Client: The target is the Tetracyclin repressor-like C-terminal domain-containing protein from Ralstonia.

Target sequence: MGSIAEKLGPMPDATTRLKGIFDRYGTWFRTPEFAGCLFEHALAEFGDTWPEVTDVAVRYRDDLLAMMETLLKDVVPANTARRLAGVYVMRLAGVTADARAIGDPSAASQAWHAAETLLHQARAATEAV

Starting binder: MDDDDDDDDDDDDDDFDFEMLVMFQKAFLALLRKYIRELEDLIDKGSDPDEVEEIEEIAEELLERVLEVLERFSEIMIRF

Co-folded model of the target and the binder:
């Protein structure tokens, strides 16, 4: 079975994989009855009452940060990757809230355009040093 | 290409994951509303020691279910 050669050649570059994350959010936002991020609901109901809920939410955020930082390290220095990962995760959280509140199906692609601009600026600044 | 096959155990469809995610969110919210009302009703009824112990047991079970649901949601969201 030629499944390996059929699946993919070399891995897509990191920028394409980063965009894929934002595209996945856009697909999620367009799913019927999309209701926003479950952690936002849980924190609103229980975040002041049960620290265990906050602990899981923090771990989830840390896992997203680690995933994003891993991808960004392929294209910028490690300190820059960590800072951009924080900005990227924050933007995804913000556009998820906006998608729930406003229903704009283009929110994720707009977030990607901003994220891509920041990446270009960070790469240009690294090369100027 | 390479041997970097996505040796995936299966060819799960990403669209299925998103539909499951939304269905899970709806069920979770319905469960939360139900348990919150039950807890509030029990608290309003009294301060009998036996009722307090029952309130604590219901609250602990609700917490366990909330954490389980949040971890399932997290696993879906981290996958790509």
């Amino acid at each position: 079975m030629g499944s390996i050669a059929e699946k993919l050649g070399p891995m897509p570059d990191a920028t394409t994989r980063l965009k894929g994350i934002f595209d996945r959010y856009g697909t999620w936002f367009r799913t019927p009855e999309f209701a926003g991020c479950l952690f936002e609901h849980a924190l609103a109901e229980f975040g002041d009452t049960w620290p265990e809920v906050t602990d899981v939410a923090v771990r989830y955020r840390d896992d997203l940060l680690a995933m994003m930082e891993t991808l960004l390290k392929d294209v910028v220095p490690a300190n820059t990757a960590r800072r951009l990962a924080g900005v990227y995760v924050m933007r995804l959280a913000g556009v998820t809230a906006d998608a729930r509140a406003i229903g704009d199906p283009s929110a994720a692609s707009q977030a990607w355009h901003a994220a891509e601009t920041l990446l270009h600026q960070a790469r240009a600044a690294t090369e100027a040093v | 290409m390479d041997d970097d096959d996505d040796d995936d155990d299966d060819d799960d469809d990403d669209d299925f994951d998103f539909e499951m995610l939304v269905m899970f969110q709806k069920a979770f919210l319905a469960l939360l509303r139900k348990y919150i009302r039950e807890l509030e009703d029990l608290i309003d009824k009294g301060s009998d020691p036996d009722e307090v112990e029952e309130i604590e047991e219901i609250a602990e079970e609700l917490l366990e279910r909330v954490l389980e649901v949040l971890e399932r949601f997290s696993e879906i969201m981290i996958r790509f």

Consultant: Every structure and outcome here is a computed view of the interface, not a laboratory measurement.

Client: What's the verdict on changing the binder's Phe18 to Tyr and Met77 to Leu?

Consultant: Unfavourable, with much weaker predicted binding and no reliable pose. Originally, Phe18 in the first helix rests on the target's Arg24, Thr27 and Trp28, and Met77 in the second on its Tyr25, Trp28 and Tyr60. The added hydroxyl or the branched leucine may fit poorly.

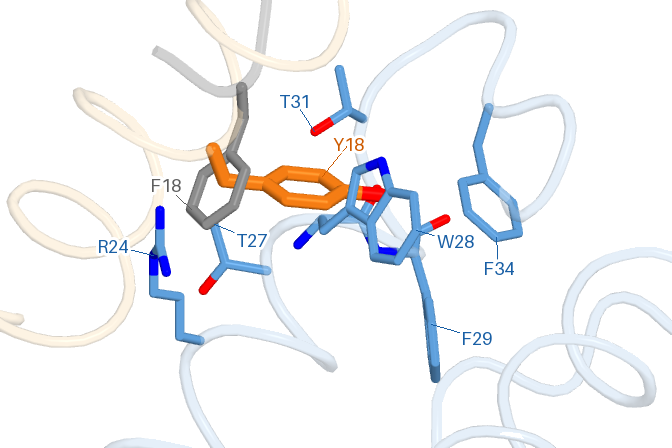
Phe18 to Tyr near the target's Arg24, Thr27 and Trp28, with the old side chain gray, the new one orange and target residues blue. The close-ups each come from a single predicted structure, whose polar contacts are dashed; the text counts only contacts that most of the models share.

Client: Do Asp4 to Gln, Leu21 to Pro and Leu70 to Ile improve complementarity?

Consultant: No, predicted binding worsens sharply, leaving the placement uncertain. Leu21 normally touches the target's Trp28, and Leu70 its Leu38, Phe39 and Ala42, while Asp4 has no steady partner. Proline could disrupt the first helix, though isoleucine's shape may also contribute.

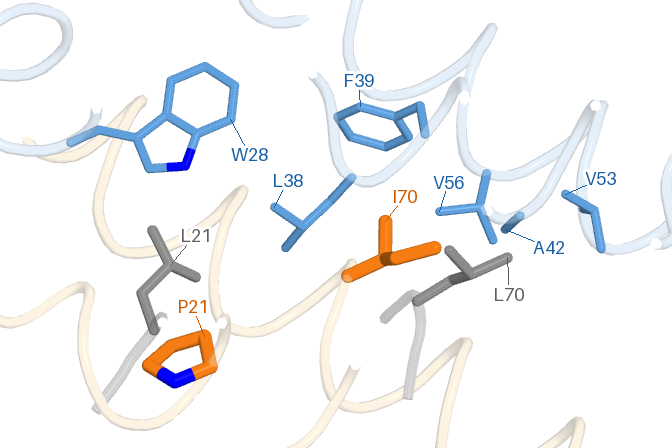
Leu21 to Pro and Leu70 to Ile, with the target's Trp28, Leu38, Phe39 and Ala42.

Client: Does binding survive Asp5 to Ser, Leu62 to Val and Arg79 to Lys intact?

Consultant: Yes, essentially intact in the prediction. The shorter valine loses Leu62's contacts with the target's Phe46 and Trp50, suggesting these are dispensable here. The other two positions stay unengaged, and we keep the starting design.

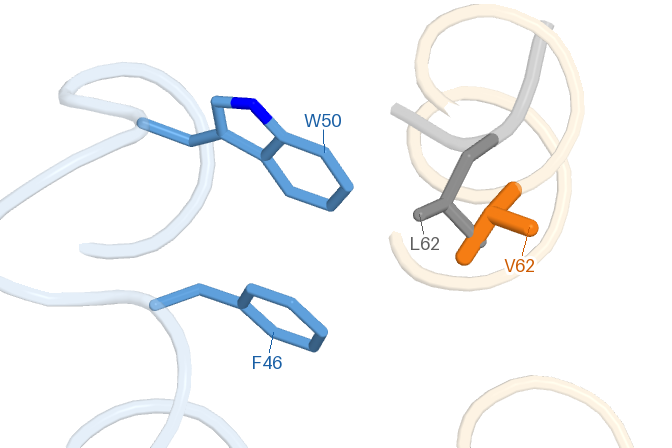
Leu62 to Val beside the target's Phe46 and Trp50.

Client: Are Lys26 to Asn, Leu29 to Gln and Ile78 to Trp harmful or helpful?

Consultant: Very harmful, as modelled, with no trustworthy pose. Asparagine cannot reproduce Lys26's salt bridge to the target's Glu33, and Leu29 had touched its His41. Tryptophan may be too bulky where Ile78 meets the target's Tyr60, Asp63 and Leu64.

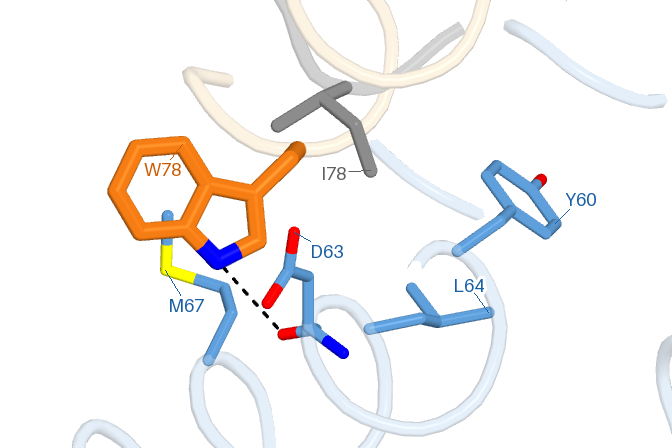
Ile78 to Trp among the target's Tyr60, Asp63, Leu64 and Met67.

Client: Suppose Gln25 to Asp were introduced. What would happen?

Consultant: Binding is predicted to weaken greatly, with no dependable pose. Gln25 hydrogen-bonds to the target's Gly36 backbone and lies against its Leu38. Aspartate is shorter, and its negative charge probably suits this partly hydrophobic spot badly.

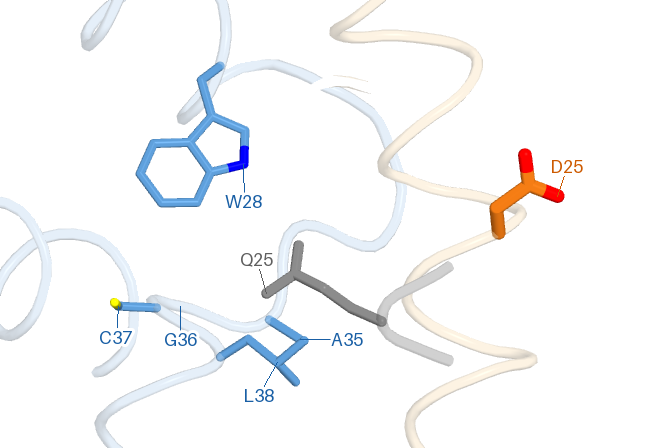
Gln25 to Asp near the target's Gly36 and Leu38.

Client: What's the verdict on Phe18 to Leu, Leu70 to Val and Phe80 to Leu?

Consultant: Unfavourable, with weaker predicted binding. Leu18 trades the target's Arg24 for Thr31, Val70 keeps its Phe39 and gains Val56 but loses Leu38 and Ala42, and Leu80 settles against its Met67. The binder shifts, and Gln25's backbone hydrogen bond disappears. Smaller side chains may seat the helices less well.

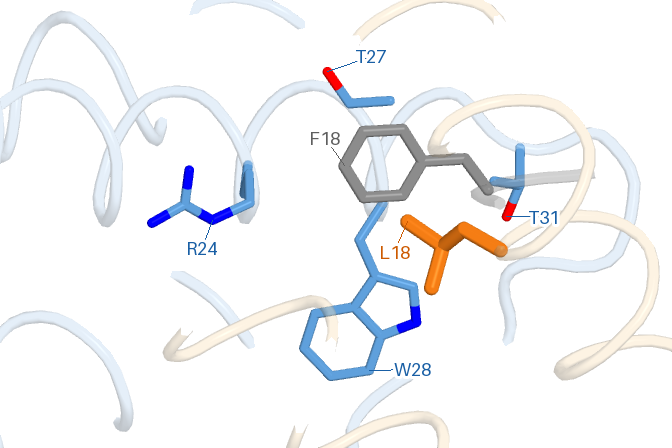
Phe18 to Leu with the target's Arg24, Thr27, Trp28 and Thr31.

Client: Does Glu19 to Ala improve complementarity?

Consultant: Yes, predicted binding improves, making this the best design so far. Glu19 only grazes the target's Thr31, and alanine has no steady contact. Nearby, the binder's Asp17 gains a salt bridge to the target's Arg24. Alanine may help indirectly, by favouring the helix or removing charge from an acidic stretch.

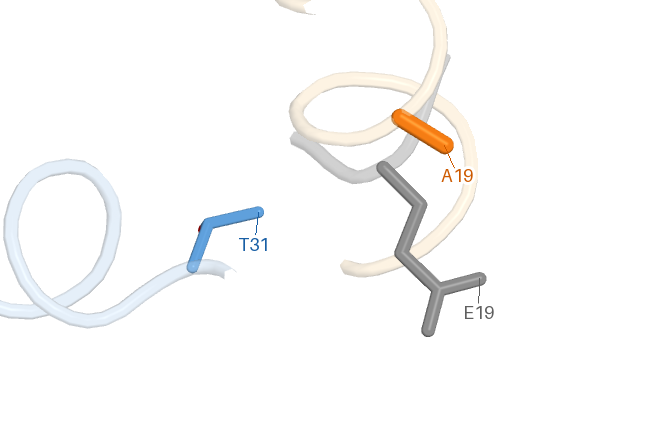
Glu19 to Ala near the target's Thr31.

Client: Does binding survive Phe18 to Ser intact?

Consultant: Yes, it is predicted to hold about level. Serine still touches the target's Thr27 and Trp28 and hydrogen-bonds to its Thr31, although the binder's Asp17 loses its salt bridge. A ring seems optional here, but without a gain Phe18 stays.

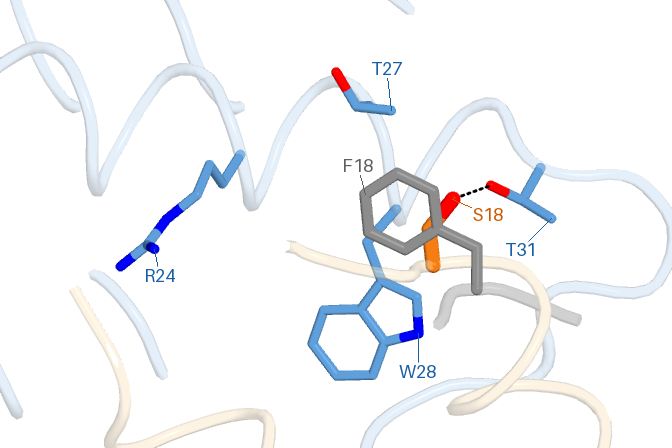
Phe18 to Ser beside the target's Thr27, Trp28 and Thr31.

Client: Are Phe18 to Gln, Gln25 to His and Leu32 to Gly harmful or helpful?

Consultant: Harmful, by the prediction. Gln18 only skims the target's Thr27, His25 lacks the hydrogen bond Gln25 now makes to its His41, and Gly32 surrenders most of the contact with its Glu45 and Phe46. Glycine may also loosen the first helix.

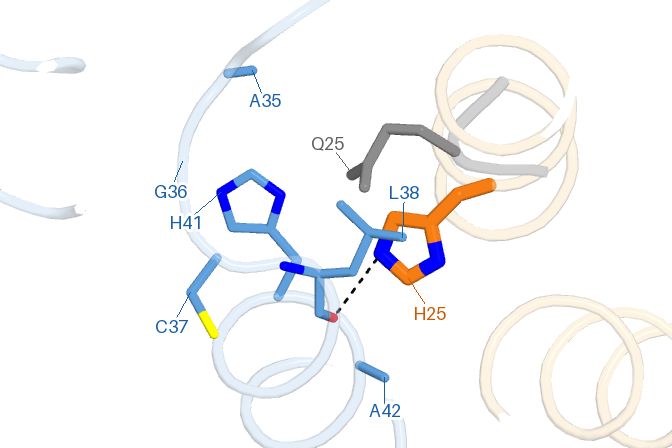
Gln25 to His near the target's Ala35, Leu38 and His41.

Client: Suppose we introduce Asp17 to His, Phe18 to Ile and Met77 to Leu?

Consultant: Predicted binding falls steeply. His17 loses the salt bridge to the target's Arg24, and the binder moves, leaving Ile18 and Leu77 without steady partners. Both positions formerly covered the target's Trp28, so exposing that ring may be the cost.

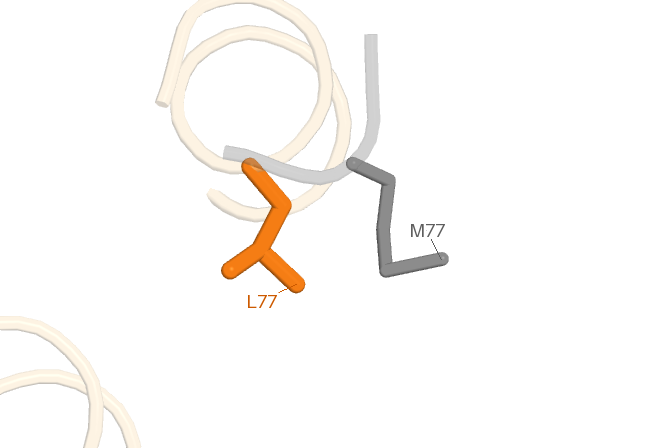
Met77 to Leu, with the old binder laid onto the new pose and no target residue close enough to draw.

Client: What's the verdict on Val66 to Ala, Leu70 to Ile and Met77 to Leu?

Consultant: Strongly unfavourable for predicted binding, with no convincing pose. Val66 only brushes the target's Phe46 and Val53, whereas Leu70 and Met77 sit against its hydrophobic core patch. Both of their substitutions recur from earlier setbacks, suggesting shape matters, though neither appears alone.

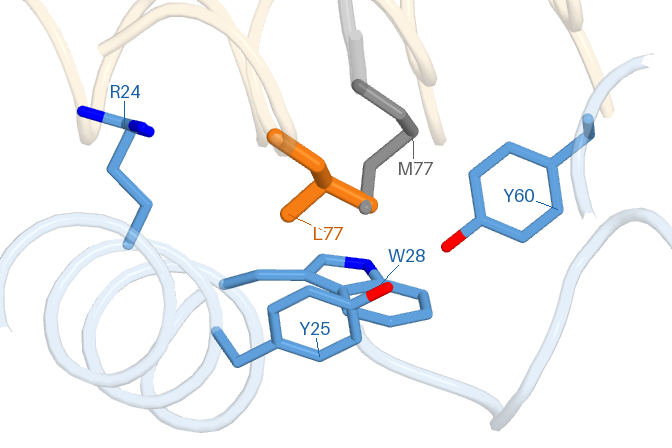
Met77 to Leu among the target's Arg24, Tyr25, Trp28 and Tyr60.

Client: Do Phe28 to Tyr and Phe73 to Leu improve complementarity?

Consultant: No, predicted binding is about unchanged, so neither is kept. Tyr28 loses phenylalanine's contacts with the target's Leu38, His41, Ala42 and Phe46. Leu73 retains its Trp28, Leu38 and Phe39, dropping Cys37. The binder shifts, and new contacts from its Leu29 and Leu32 perhaps compensate.

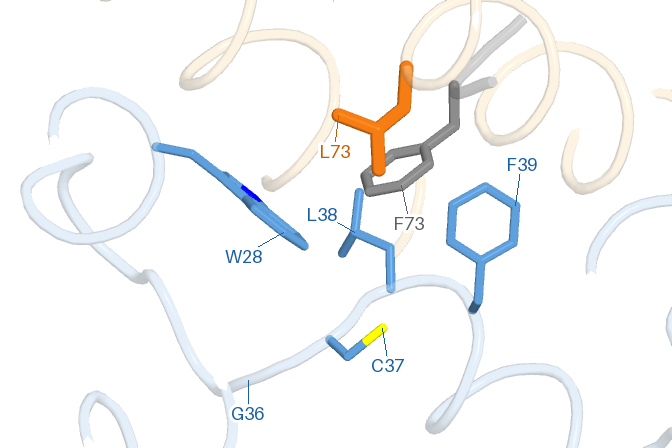
Phe73 to Leu with the target's Trp28, Cys37, Leu38 and Phe39.

Client: Does binding survive Gln25 to His, Glu71 to Arg and Phe73 to Asn intact?

Consultant: No, it weakens greatly in the prediction. His25 hydrogen-bonds to the target's Leu38 backbone, and Arg71, like the glutamate, just grazes its Val56. Asn73 keeps only Leu38 of the target residues Phe73 covers. A small polar group on that greasy surface is a plausible cause.

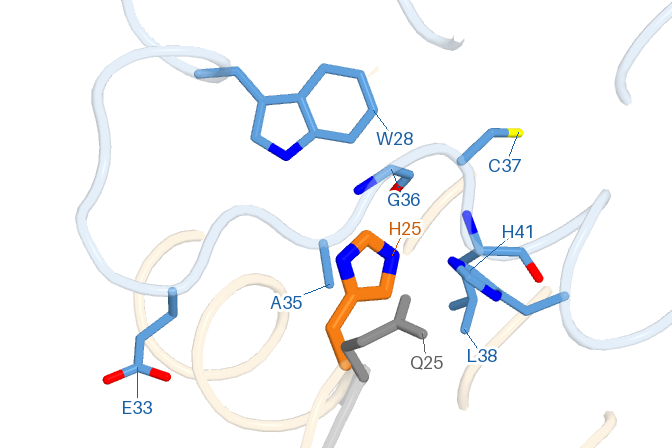
Gln25 to His near the target's Ala35, Leu38 and His41.

Client: Are Leu32 to His, Val66 to Ile and Leu67 to His harmful or helpful?

Consultant: Very harmful, as computed. His32 still meets the target's Glu45 and Phe46, Ile66 leans on that Phe46, and His67 keeps its Glu52 while exchanging Val53 for Val56. These modest changes hardly explain the drop, though polar histidines may suit these surfaces less than leucines.

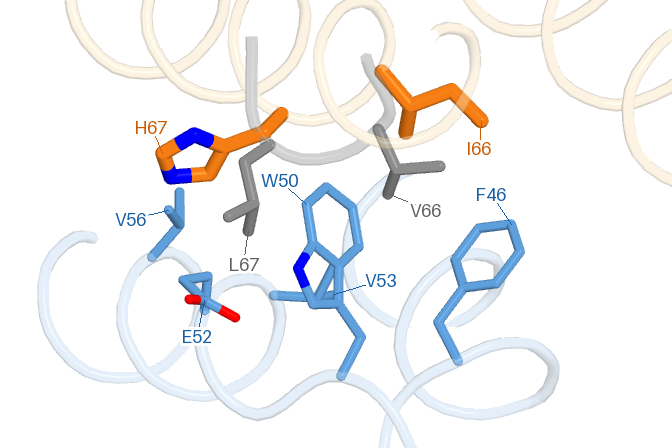
Leu67 to His and Val66 to Ile, with the target's Phe46, Glu52, Val53 and Val56.

Client: Suppose we introduce Asp11 to Glu, Leu29 to Gln and Ile78 to Leu?

Consultant: Predicted binding improves, and all three join the best design so far. Positions 11 and 29 have no steady contact before or after. Leu78 keeps the target's Tyr60 and Asp63 and adds its Leu64. Leucine may fit better there, but the credit cannot be divided.

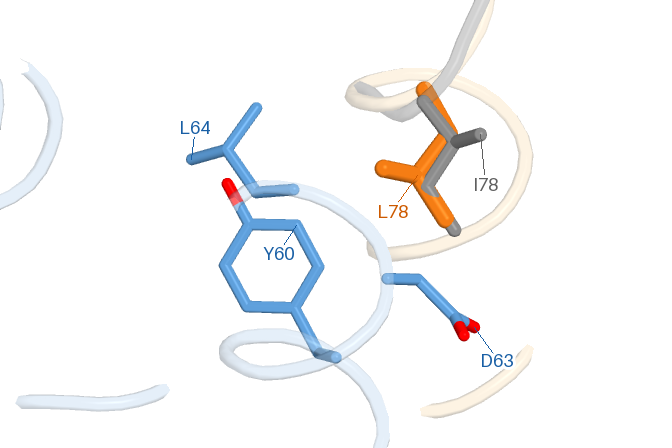
Ile78 to Leu beside the target's Tyr60, Asp63 and Leu64.

Client: What's the verdict on Phe24 to Tyr and Ser74 to Gly?

Consultant: Favourable: predicted binding improves, and both are carried forward. Either ring at position 24 only brushes the target's Leu38. Gly74 touches its Phe39 and Tyr60 less than serine does, while the binder's Leu67 gains the target's Val56. Removing serine might let the helix settle, but the contacts leave the cause unclear.

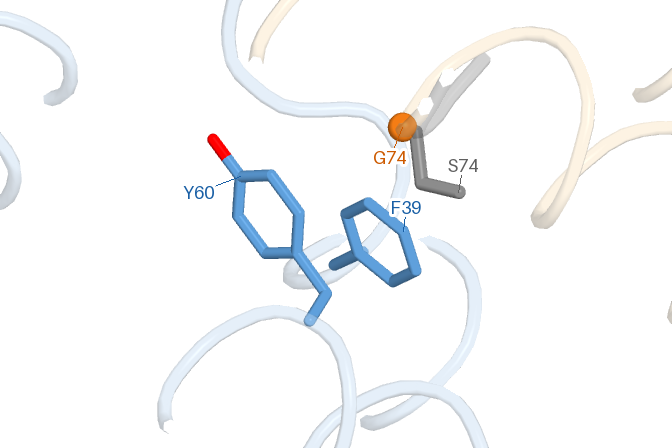
Ser74 to Gly facing the target's Phe39 and Tyr60.

Client: Do Leu62 to Ile, Met77 to Arg and Phe80 to Gly improve complementarity?

Consultant: No, predicted binding worsens drastically, and no reliable pose emerges. Arginine brings charge to Met77's aromatic pocket. Glycine removes the Phe80 ring, which by now rests on the target's Arg24, Tyr25 and Trp28. Both seem likelier causes than position 62, which tolerated valine earlier.

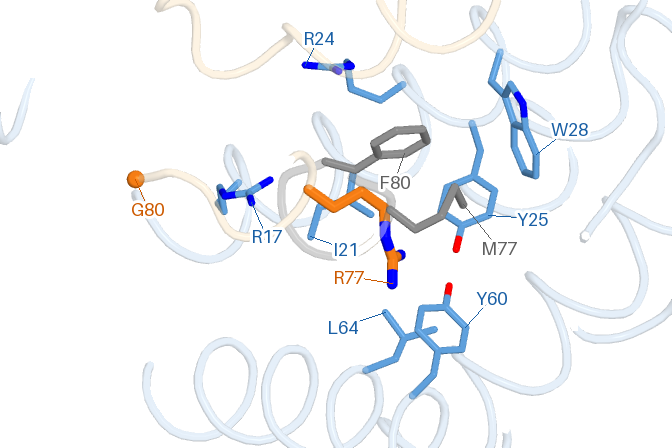
Phe80 to Gly and Met77 to Arg near the target's Arg24, Tyr25, Trp28 and Tyr60.

Client: Does binding survive Gln25 to Phe intact?

Consultant: Yes, roughly intact as modelled. Glutamine touches the target's Ala35, while phenylalanine meets its Leu38, His41 and Ala42. The binder shifts, and its Phe18 and Leu21 lose contacts, perhaps cancelling the gain. We keep Gln25.

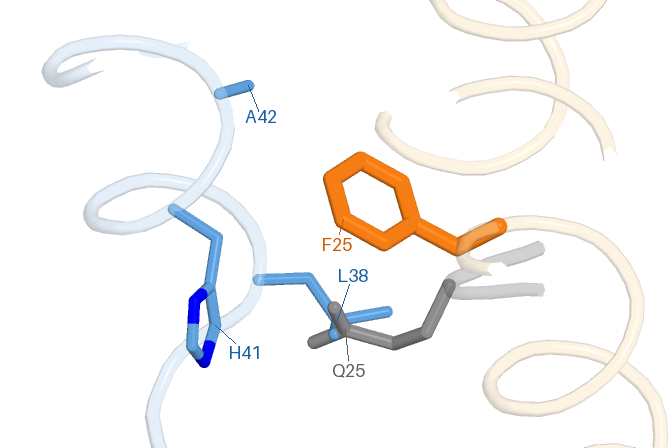
Gln25 to Phe with the target's Leu38, His41 and Ala42.

Client: Is Glu60 to Gln harmful or helpful?

Consultant: Neither; it is predicted to be roughly neutral. Neither side chain steadily touches the target, which probably explains why the charge matters little. Glu60 stays.

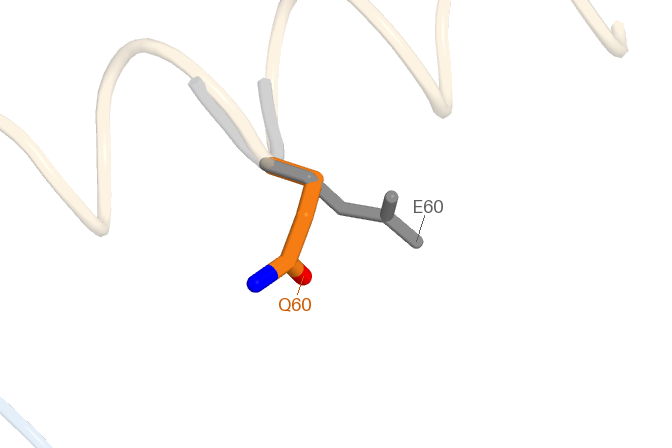
Glu60 to Gln, with no target residue close enough to draw.

Client: Which design is best overall?

Consultant: The one from round sixteen, combining Asp11 to Glu, Glu19 to Ala, Phe24 to Tyr, Leu29 to Gln, Ser74 to Gly and Ile78 to Leu. Its interface is confidently modelled, and its predicted binding is far better than at the start.

Final sequence: MDDDDDDDDDEDDDDFDFAMLVMYQKAFQALLRKYIRELEDLIDKGSDPDEVEEIEEIAEELLERVLEVLERFGEIMLRF

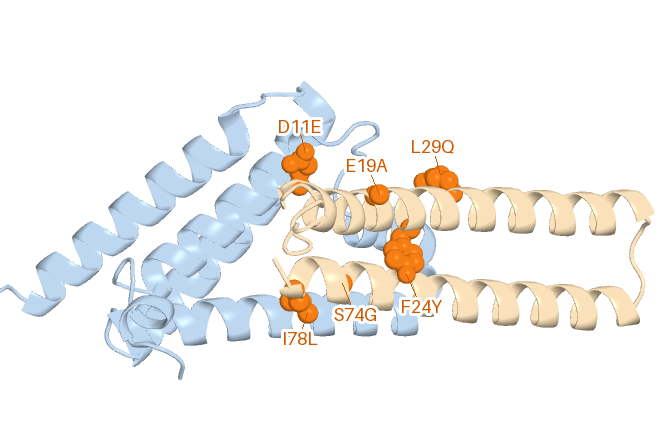
The whole final complex, with the target pale blue, the binder pale orange and side chains differing from the start as orange spheres.

Client: What does this target want from a binder?

Consultant: The predictions favor a hydrophobic face across both helices. The binder's Leu70, Phe73 and Met77 cover the target's Tyr25, Trp28, Leu38, Phe39 and Tyr60, with Leu78 and Phe80 extending that patch. Every variant changing Leu70 or Met77 fares worse, though always alongside other substitutions, while position 73 can take leucine. The binder's Phe28, Leu32 and Leu67 continue the face toward the target's Phe46 and Val53.

Around the edge, the modelled salt bridges pair the binder's Asp14 and Asp17 with the target's Arg24, its Lys26 with the target's Glu33, and its Glu71 with the target's Arg59. Alanine is favored over glutamate at binder position 19. Position 18 accepts phenylalanine or serine, and position 25 glutamine or phenylalanine.

The clearest thing to avoid is aspartate at binder position 25. Grouped substitutions also argue, less directly, against proline in the first helix, tryptophan at 78, glycine at 32 or 80, and polar or charged side chains at 32, 67, 73 and 77.